# A nanobody against bacterial YbeY, residue by residue

The target, the bacterial endoribonuclease YbeY: MPLLINDSNIKIKSINKTLLKKTLIKTMEYLNIENRHIDITFINDSQMKMLNRKYAKKNISTDVLSFSVEGYDKELLGNIFISLNYAKKNTFNNSNSLVKEVKILCIHGILHLLGYDHSNKKSEKVMFDLQEKLYEKFR

The starting nanobody: QVQLVESGGGLVQAGDSLRLSCAASGRTSRIRYMGWFRQAPGKERERVASIRWRLGDTDYADSVKGRFTISRDNAKRTLYLQMNTLKPEDTAVYYCAAKVFGGYTYWGQGTQVTVSS

Folding the sequences together gives this model.
Amino acid sequence: MPLLINDSNIKIKSINKTLLKKTLIKTMEYLNIENRHIDITFINDSQMKMLNRKYAKKNISTDVLSFSVEGYDKELLGNIFISLNYAKKNTFNNSNSLVKEVKILCIHGILHLLGYDHSNKKSEKVMFDLQEKLYEKFR
Amino acid sequence: QVQLVESGGGLVQAGDSLRLSCAASGRTSRIRYMGWFRQAPGKERERVASIRWRLGDTDYADSVKGRFTISRDNAKRTLYLQMNTLKPEDTAVYYCAAKVFGGYTYWGQGTQVTVSS
Repeated sequence: MPLLINDSNIKIKSINKTLLKKTLIKTMEYLNIENRHIDITFINDSQMKMLNRKYAKKNISTDVLSFSVEGYDKELLGNIFISLNYAKKNTFNNSNSLVKEVKILCIHGILHLLGYDHSNKKSEKVMFDLQEKLYEKFR
Repeated sequence: QVQLVESGGGLVQAGDSLRLSCAASGRTSRIRYMGWFRQAPGKERERVASIRWRLGDTDYADSVKGRFTISRDNAKRTLYLQMNTLKPEDTAVYYCAAKVFGGYTYWGQGTQVTVSS
């Protein structure tokens, strides 16, 4: 299975996981990584803070973190962690569907696993332009 | 680092219109949401309107629906708030805000809007 969505600890009741998985697999096919494996796990704020403290150090993120493991496993691309509570807080209480936010955060995480970053103006434009293109293409 | 500079505030009469602008500069590609907030004397700051920066989805506080319109110009990296049919209760300092990926929020200095009866 190229994509695992784990909400065992934090249930995503308002999100159709089957549709989300289908959309993200199409995104992976477009990126030529459908033969790789990605784990996506939903976590709470405390778990996100712990991951930031332990692993992120200098690049703290409140709603999504990605961890590549390419040097360890040729099939596993990495792990993506999403905090639903922070995802909601980061919308300025915009009434957008949580599904839209979760989808864009997943795409964001996938691009990080592929080596995209936003450390300077040039790299962030490249990454975010592609992120929005993928979101629109596989709505 | 994102910098935000508001302009367009002033003194107007009830029923008048006013347009606020917020110029964004710096690392603006990382902006996820932008919004207008306001704080009247003795009250807590409240959200007026927000826009999903790249996608354009908008949302409004109930007190301003139908009267205020949030918009943006991506080429100028400028956020707008068109305020029509102004009421004395709209009197406040209006702040521009930008939420970036990663969760950090940048704020402008604020611009005063005063609506006299």

The site is mostly helical. On one side, YbeY presents a loop phenylalanine, F92, flanked by polar N90, T91 and N94. In the middle lie its K100 and E101, and beyond them a patch formed by L105, H108 and F128, bordered by acidic residues from E124 to E136.

Numbering is sequential along each chain, with no antibody scheme. Every structure here is a model, and every effect on binding is computed from such models rather than measured. Each round modifies the incumbent, the best design so far.

## The three CDRs

Round 1 makes A98→P and G102→S in CDR3. What the pair does, basically, is cut predicted binding sharply. A98 only grazes target F92, while the G102 backbone hydrogen-bonds to target T62. The variant cannot be placed reliably. Both replacements restrict the backbone, so either might distort the loop.

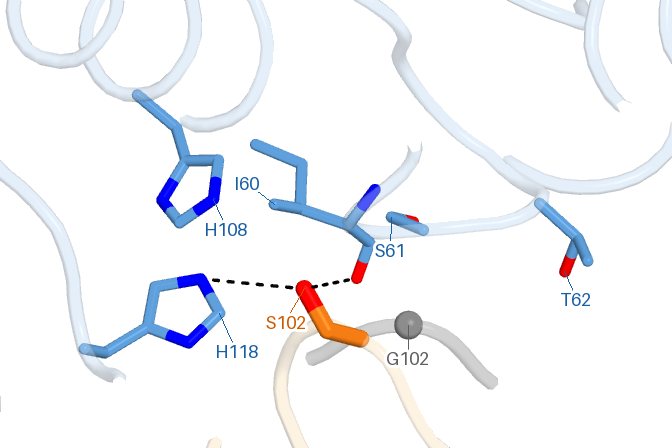
G102→S beside target I60, S61, T62, H108 and H118, with the old side chain gray, the new one orange and target residues blue. Only one of the repeated predictions is pictured each time, with dashes for its possible hydrogen bonds; the description keeps to bonds found in a majority of the models.

Round 2 combines S29→G in CDR1 with L55→R in CDR2. Taken together, they appear in the model to disfavor binding strongly. S29 lies against target E124, and L55 against target Y135 and E136. Arginine might seem suited to that acidic neighborhood, but no dependable pose emerges to show which replacement hurts.

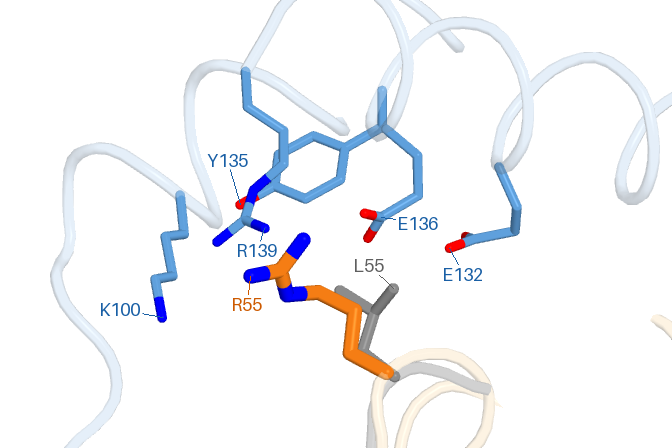
L55→R, with the variant laid onto the earlier pose, near target K100, E132, Y135, E136 and R139.

Round 3 tries R30→W in CDR1, and the predicted grip loosens greatly. R30 rests on target E124 and F128. Tryptophan removes a positive charge beside the glutamate and adds rigid bulk, but without a trustworthy pose the cause stays open.

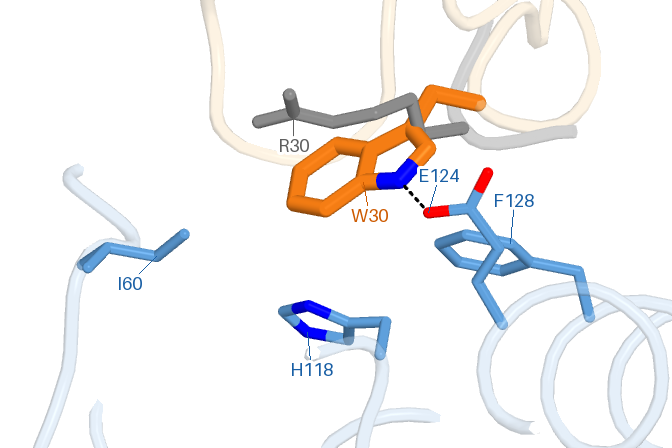
R30→W among target I60, H118, E124 and F128.

## Around target F92 and E101

Round 4 pairs S29→G with Y33→F in CDR1. If tested, this variant is expected to come out behind the incumbent. Y33 touches target T91, F92 and N94 and hydrogen-bonds to E101. Lacking the hydroxyl, F33 loses that bond and settles against target N90, T91, F92 and S97. G29 keeps only a faint contact with target E124. Either loss could matter.

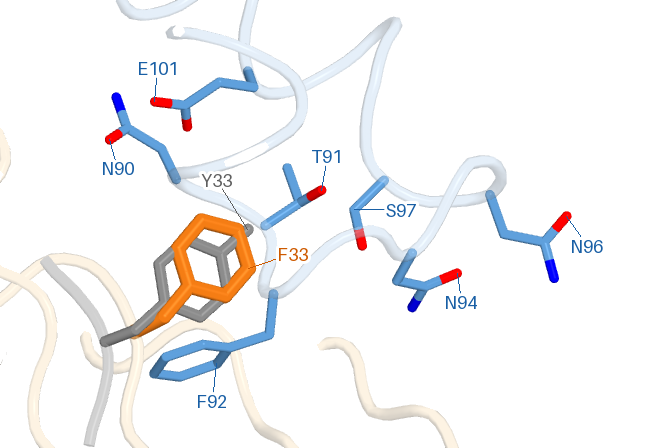
Y33→F with target N90, T91, F92, N94, S97 and E101.

Round 5 pairs Y33→F with K99→T in CDR3. Versus the incumbent, this variant is predicted to be the stronger binder, and both replacements carry forward. F33 sits as it does in round 4. T99 keeps the lysine's contacts with target N90 and F92 and adds a hydrogen bond to the N90 backbone. A short polar side chain plausibly fits better here, though neither replacement is tested alone.

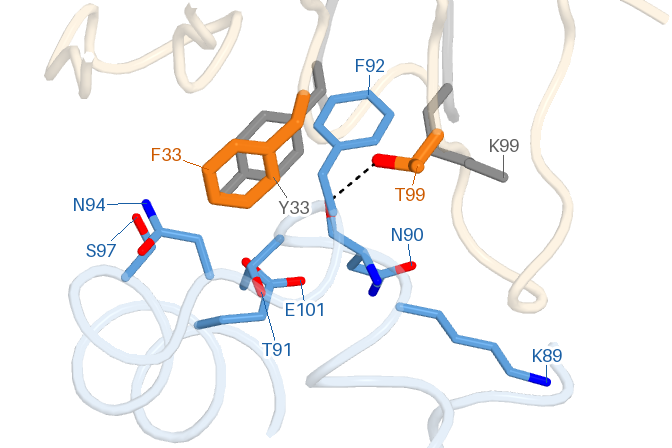
Y33→F and K99→T around target N90, T91, F92, S97 and E101.

Round 6 makes R52→Q in CDR2, which basically leaves predicted binding as it was, so the incumbent stays. R52 forms a salt bridge with target E101, hydrogen-bonds to the S97 backbone and leans on K100 and I104. Glutamine holds none of these steadily. Perhaps the arginine's contacts only just repay the cost of stripping water from its charge.

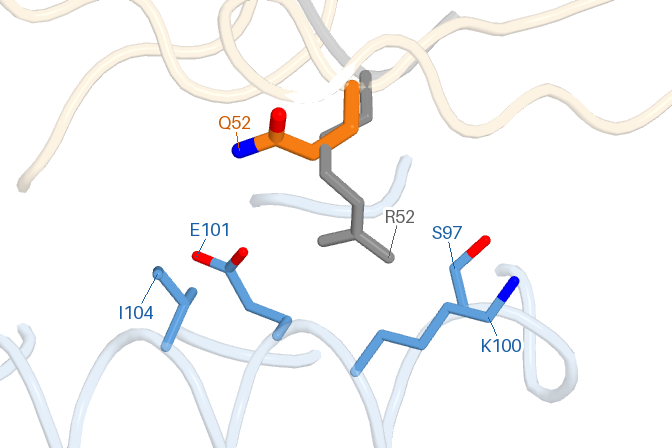
R52→Q opposite target S97, K100, E101 and I104.

## Toward target D63 and H118

Round 7 makes G103→D in CDR3. Taken on its own, it appears to disfavor binding in the model. Glycine skims target T62, D63 and Y86, whereas D103 gains a backbone hydrogen bond to Y86. That gain does not explain the result, but an acid near target D63, or lost flexibility, might.

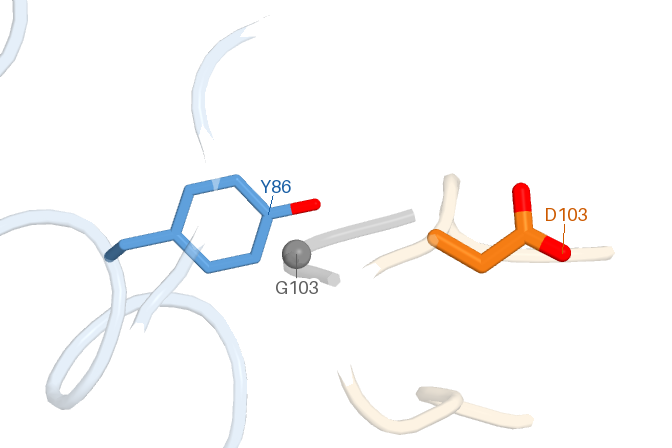
G103→D beside target Y86, with the old binder laid onto the new pose.

Round 8 brings R30→N and R32→I to CDR1, and the modelled grip loosens drastically. In the incumbent, R30 only brushes target H118 and E124, while R32 forms a salt bridge with target E101. Losing that bridge is the natural suspect, but the replacements come together and yield no reliable pose.

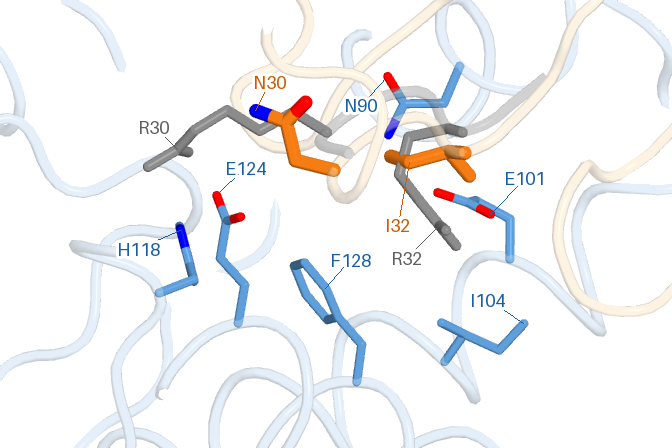
R32→I and R30→N with target N90, E101, I104, H118, E124 and F128.

Round 9 combines R30→W with R52→Q. If tested, the pair is expected to come out ahead of the incumbent, and both are kept. Where arginine makes glancing contact, W30 spreads over target I60, H118 and F128 and hydrogen-bonds to E124, using both the indole's broad face and its polarity. Q52 scarcely reaches target I104.

Since R52→Q alone is neutral, the tryptophan probably contributes. Yet it fares very badly in round 3, so its value seems to depend on the changes at binder positions 33, 52 or 99.

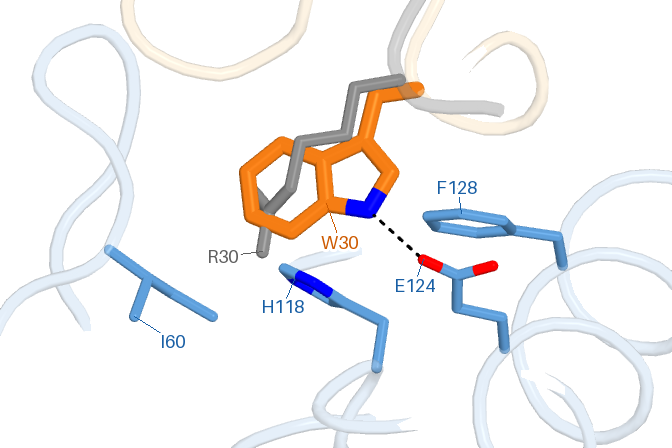
R30→W with target I60, H118, E124 and F128.

## CDR2 and the acidic helix

Round 10 makes D57→G in CDR2. Versus the incumbent, this is predicted to be a much weaker binder. D57 forms a salt bridge with target K100, and glycine makes no lasting contact. With no other contacts changing, the lost charge pair is the likeliest cause, though glycine may also slacken the loop.

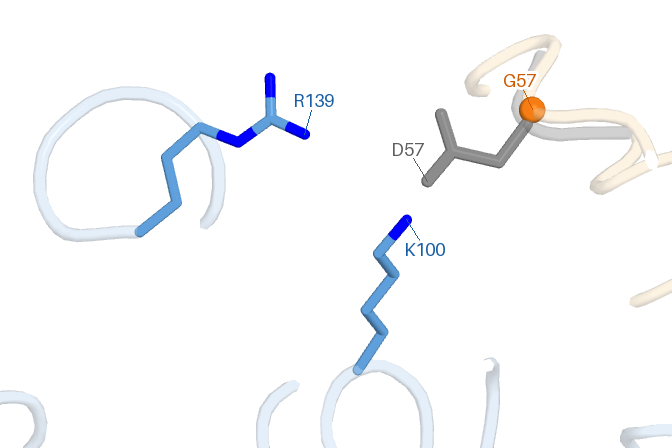
D57→G near target K100 and R139.

Round 11 makes R54→F in CDR2 and F101→A in CDR3. What they do is reduce predicted binding severely. R54 pairs with target D129 and E132, and F101 covers target L105, H108 and F128. The variant has no convincing pose. It gives up both a charge match and a hydrophobic contact, and their costs cannot be separated.

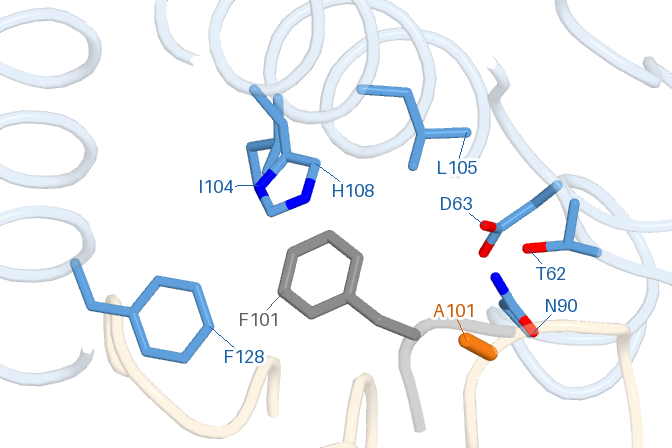
F101→A amid target D63, I104, L105, H108 and F128.

Round 12 joins G35→F in CDR1 to L55→V. Together they appear to disfavor modelled binding heavily. Leucine spans target E132, Y135 and E136, but the shorter valine reaches only Y135. Where G35 hardly meets target F92, the new ring presses on it and on N90. Binder F33 and A97 both lose F92, which suggests crowding.

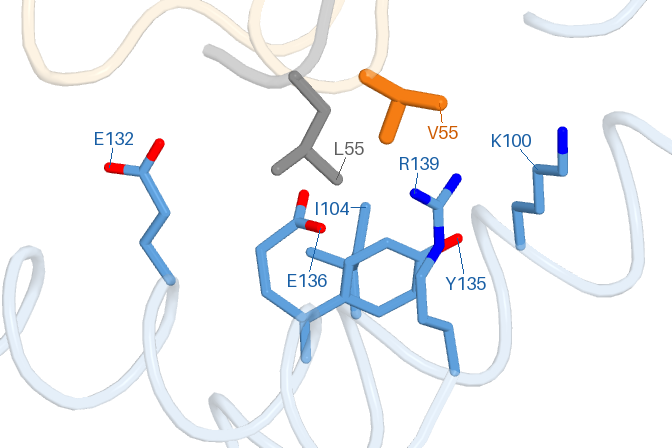
L55→V facing target E132, Y135, E136 and R139.

## The target's N90 region

Round 13 makes W30→I and T99→R, and the computed grip loosens a great deal. Of the tryptophan's target partners, I30 retains only F128. R99 extends to target K89 and still hydrogen-bonds to N90, but the bond to its backbone is gone. Reduced coverage at one position or excess length at the other could be responsible.

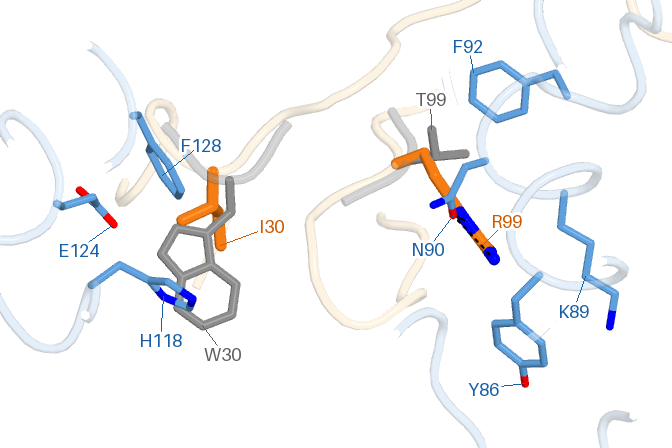
T99→R and W30→I with target K89, N90, F92, H118, E124 and F128.

Round 14 tries G35→T. If tested, it is expected to finish far behind the incumbent. Threonine gains a hydrogen bond to the target N90 backbone, but binder F33 and framework F37 lose contact with target F92. As in round 12, a side chain at position 35 seems to disrupt the seating of that ring.

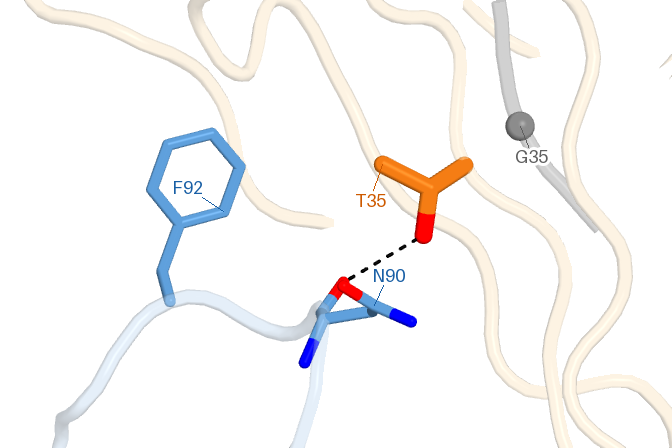
G35→T beside target N90 and F92.

Round 15 makes G102→S and G103→L. Versus the incumbent, the variant is predicted to bind far more weakly. The G102 backbone hydrogen-bonds to target T62 and D63, and G103 lightly touches those residues, Y86 and N90. No credible pose results. Every variant altering either glycine falls behind, so this turn may need their conformational freedom.

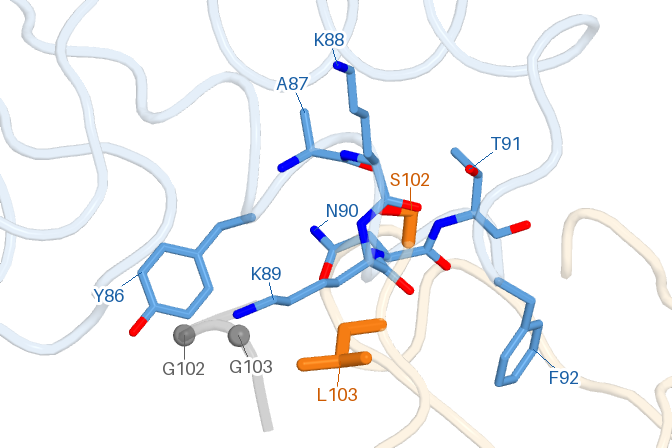
G102→S and G103→L, with the variant laid onto the earlier pose, beside target Y86 through F92.

## The two flanks, target F92 and Y135

Round 16 makes F33→I, and what it does is lower predicted binding steeply. Phenylalanine contacts target N90, T91, F92 and S97, while isoleucine keeps only T91 and F92. Hydrophobicity alone seems insufficient without the ring's reach and flat shape.

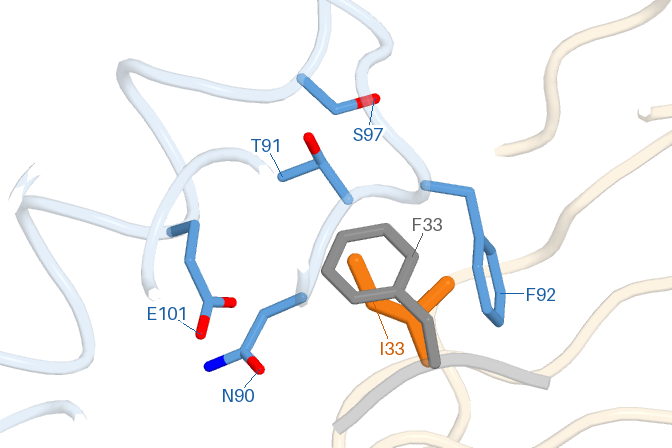
F33→I among target N90, T91, F92, S97 and E101.

Round 17 makes L55→I. Taken on its own, it appears to favor binding in the model, and it is kept. Isoleucine touches the same target residues as leucine: E132, Y135 and E136. Elsewhere, binder D57 gains a salt bridge to target R139, binder S50 regains target F92, and binder R47 meets target N94. The altered branching may therefore help indirectly, by adjusting how CDR2 sits.

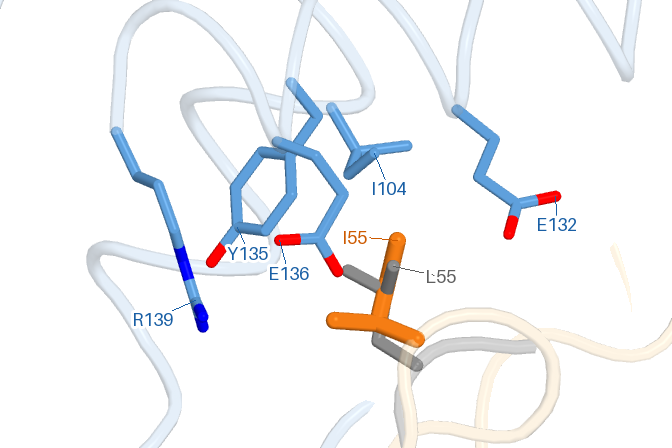
L55→I with target I104, E132, Y135, E136 and R139.

## The whole interface

The best design comes from round 17. It carries R30→W, Y33→F, R52→Q, L55→I and K99→T, and is predicted to bind far better than the start, with a confidently modelled interface.

Its sequence: QVQLVESGGGLVQAGDSLRLSCAASGRTSWIRFMGWFRQAPGKERERVASIQWRIGDTDYADSVKGRFTISRDNAKRTLYLQMNTLKPEDTAVYYCAATVFGGYTYWGQGTQVTVSS

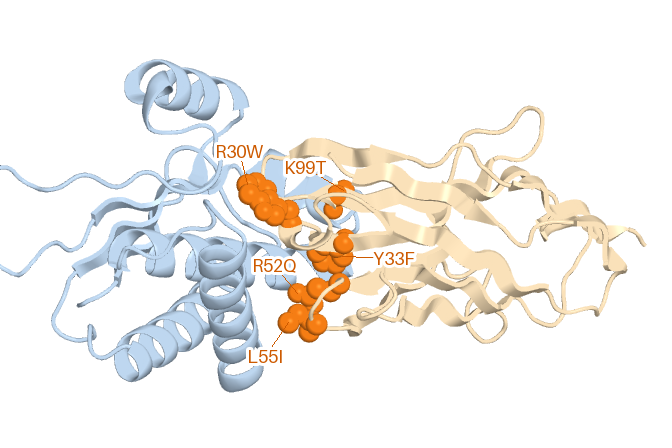
The final complex, with YbeY pale blue, the nanobody pale orange and side chains that differ from the start as orange spheres.

The predictions favor a binder that cradles target F92 with an aromatic ring at 33, supported by F37, S50 and A97, while glycine at 35 leaves room. Alongside, a small polar T99 bonds to the target N90 backbone. Around target F128 they favor the binder's aromatic F101 and, in this background, W30. Against target Y135, isoleucine is the preferred residue at 55 among those tried.

They also favor keeping matched charges: binder D57 with target K100 and R139 and, on less direct evidence, binder R32 with target E101 and binder R54 with target D129 and E132. Arginine at 52 is dispensable. The changes to avoid are filling the space at 35, removing the ring at 33 or the acid at 57, and adding side chains to the glycines at 102 and 103.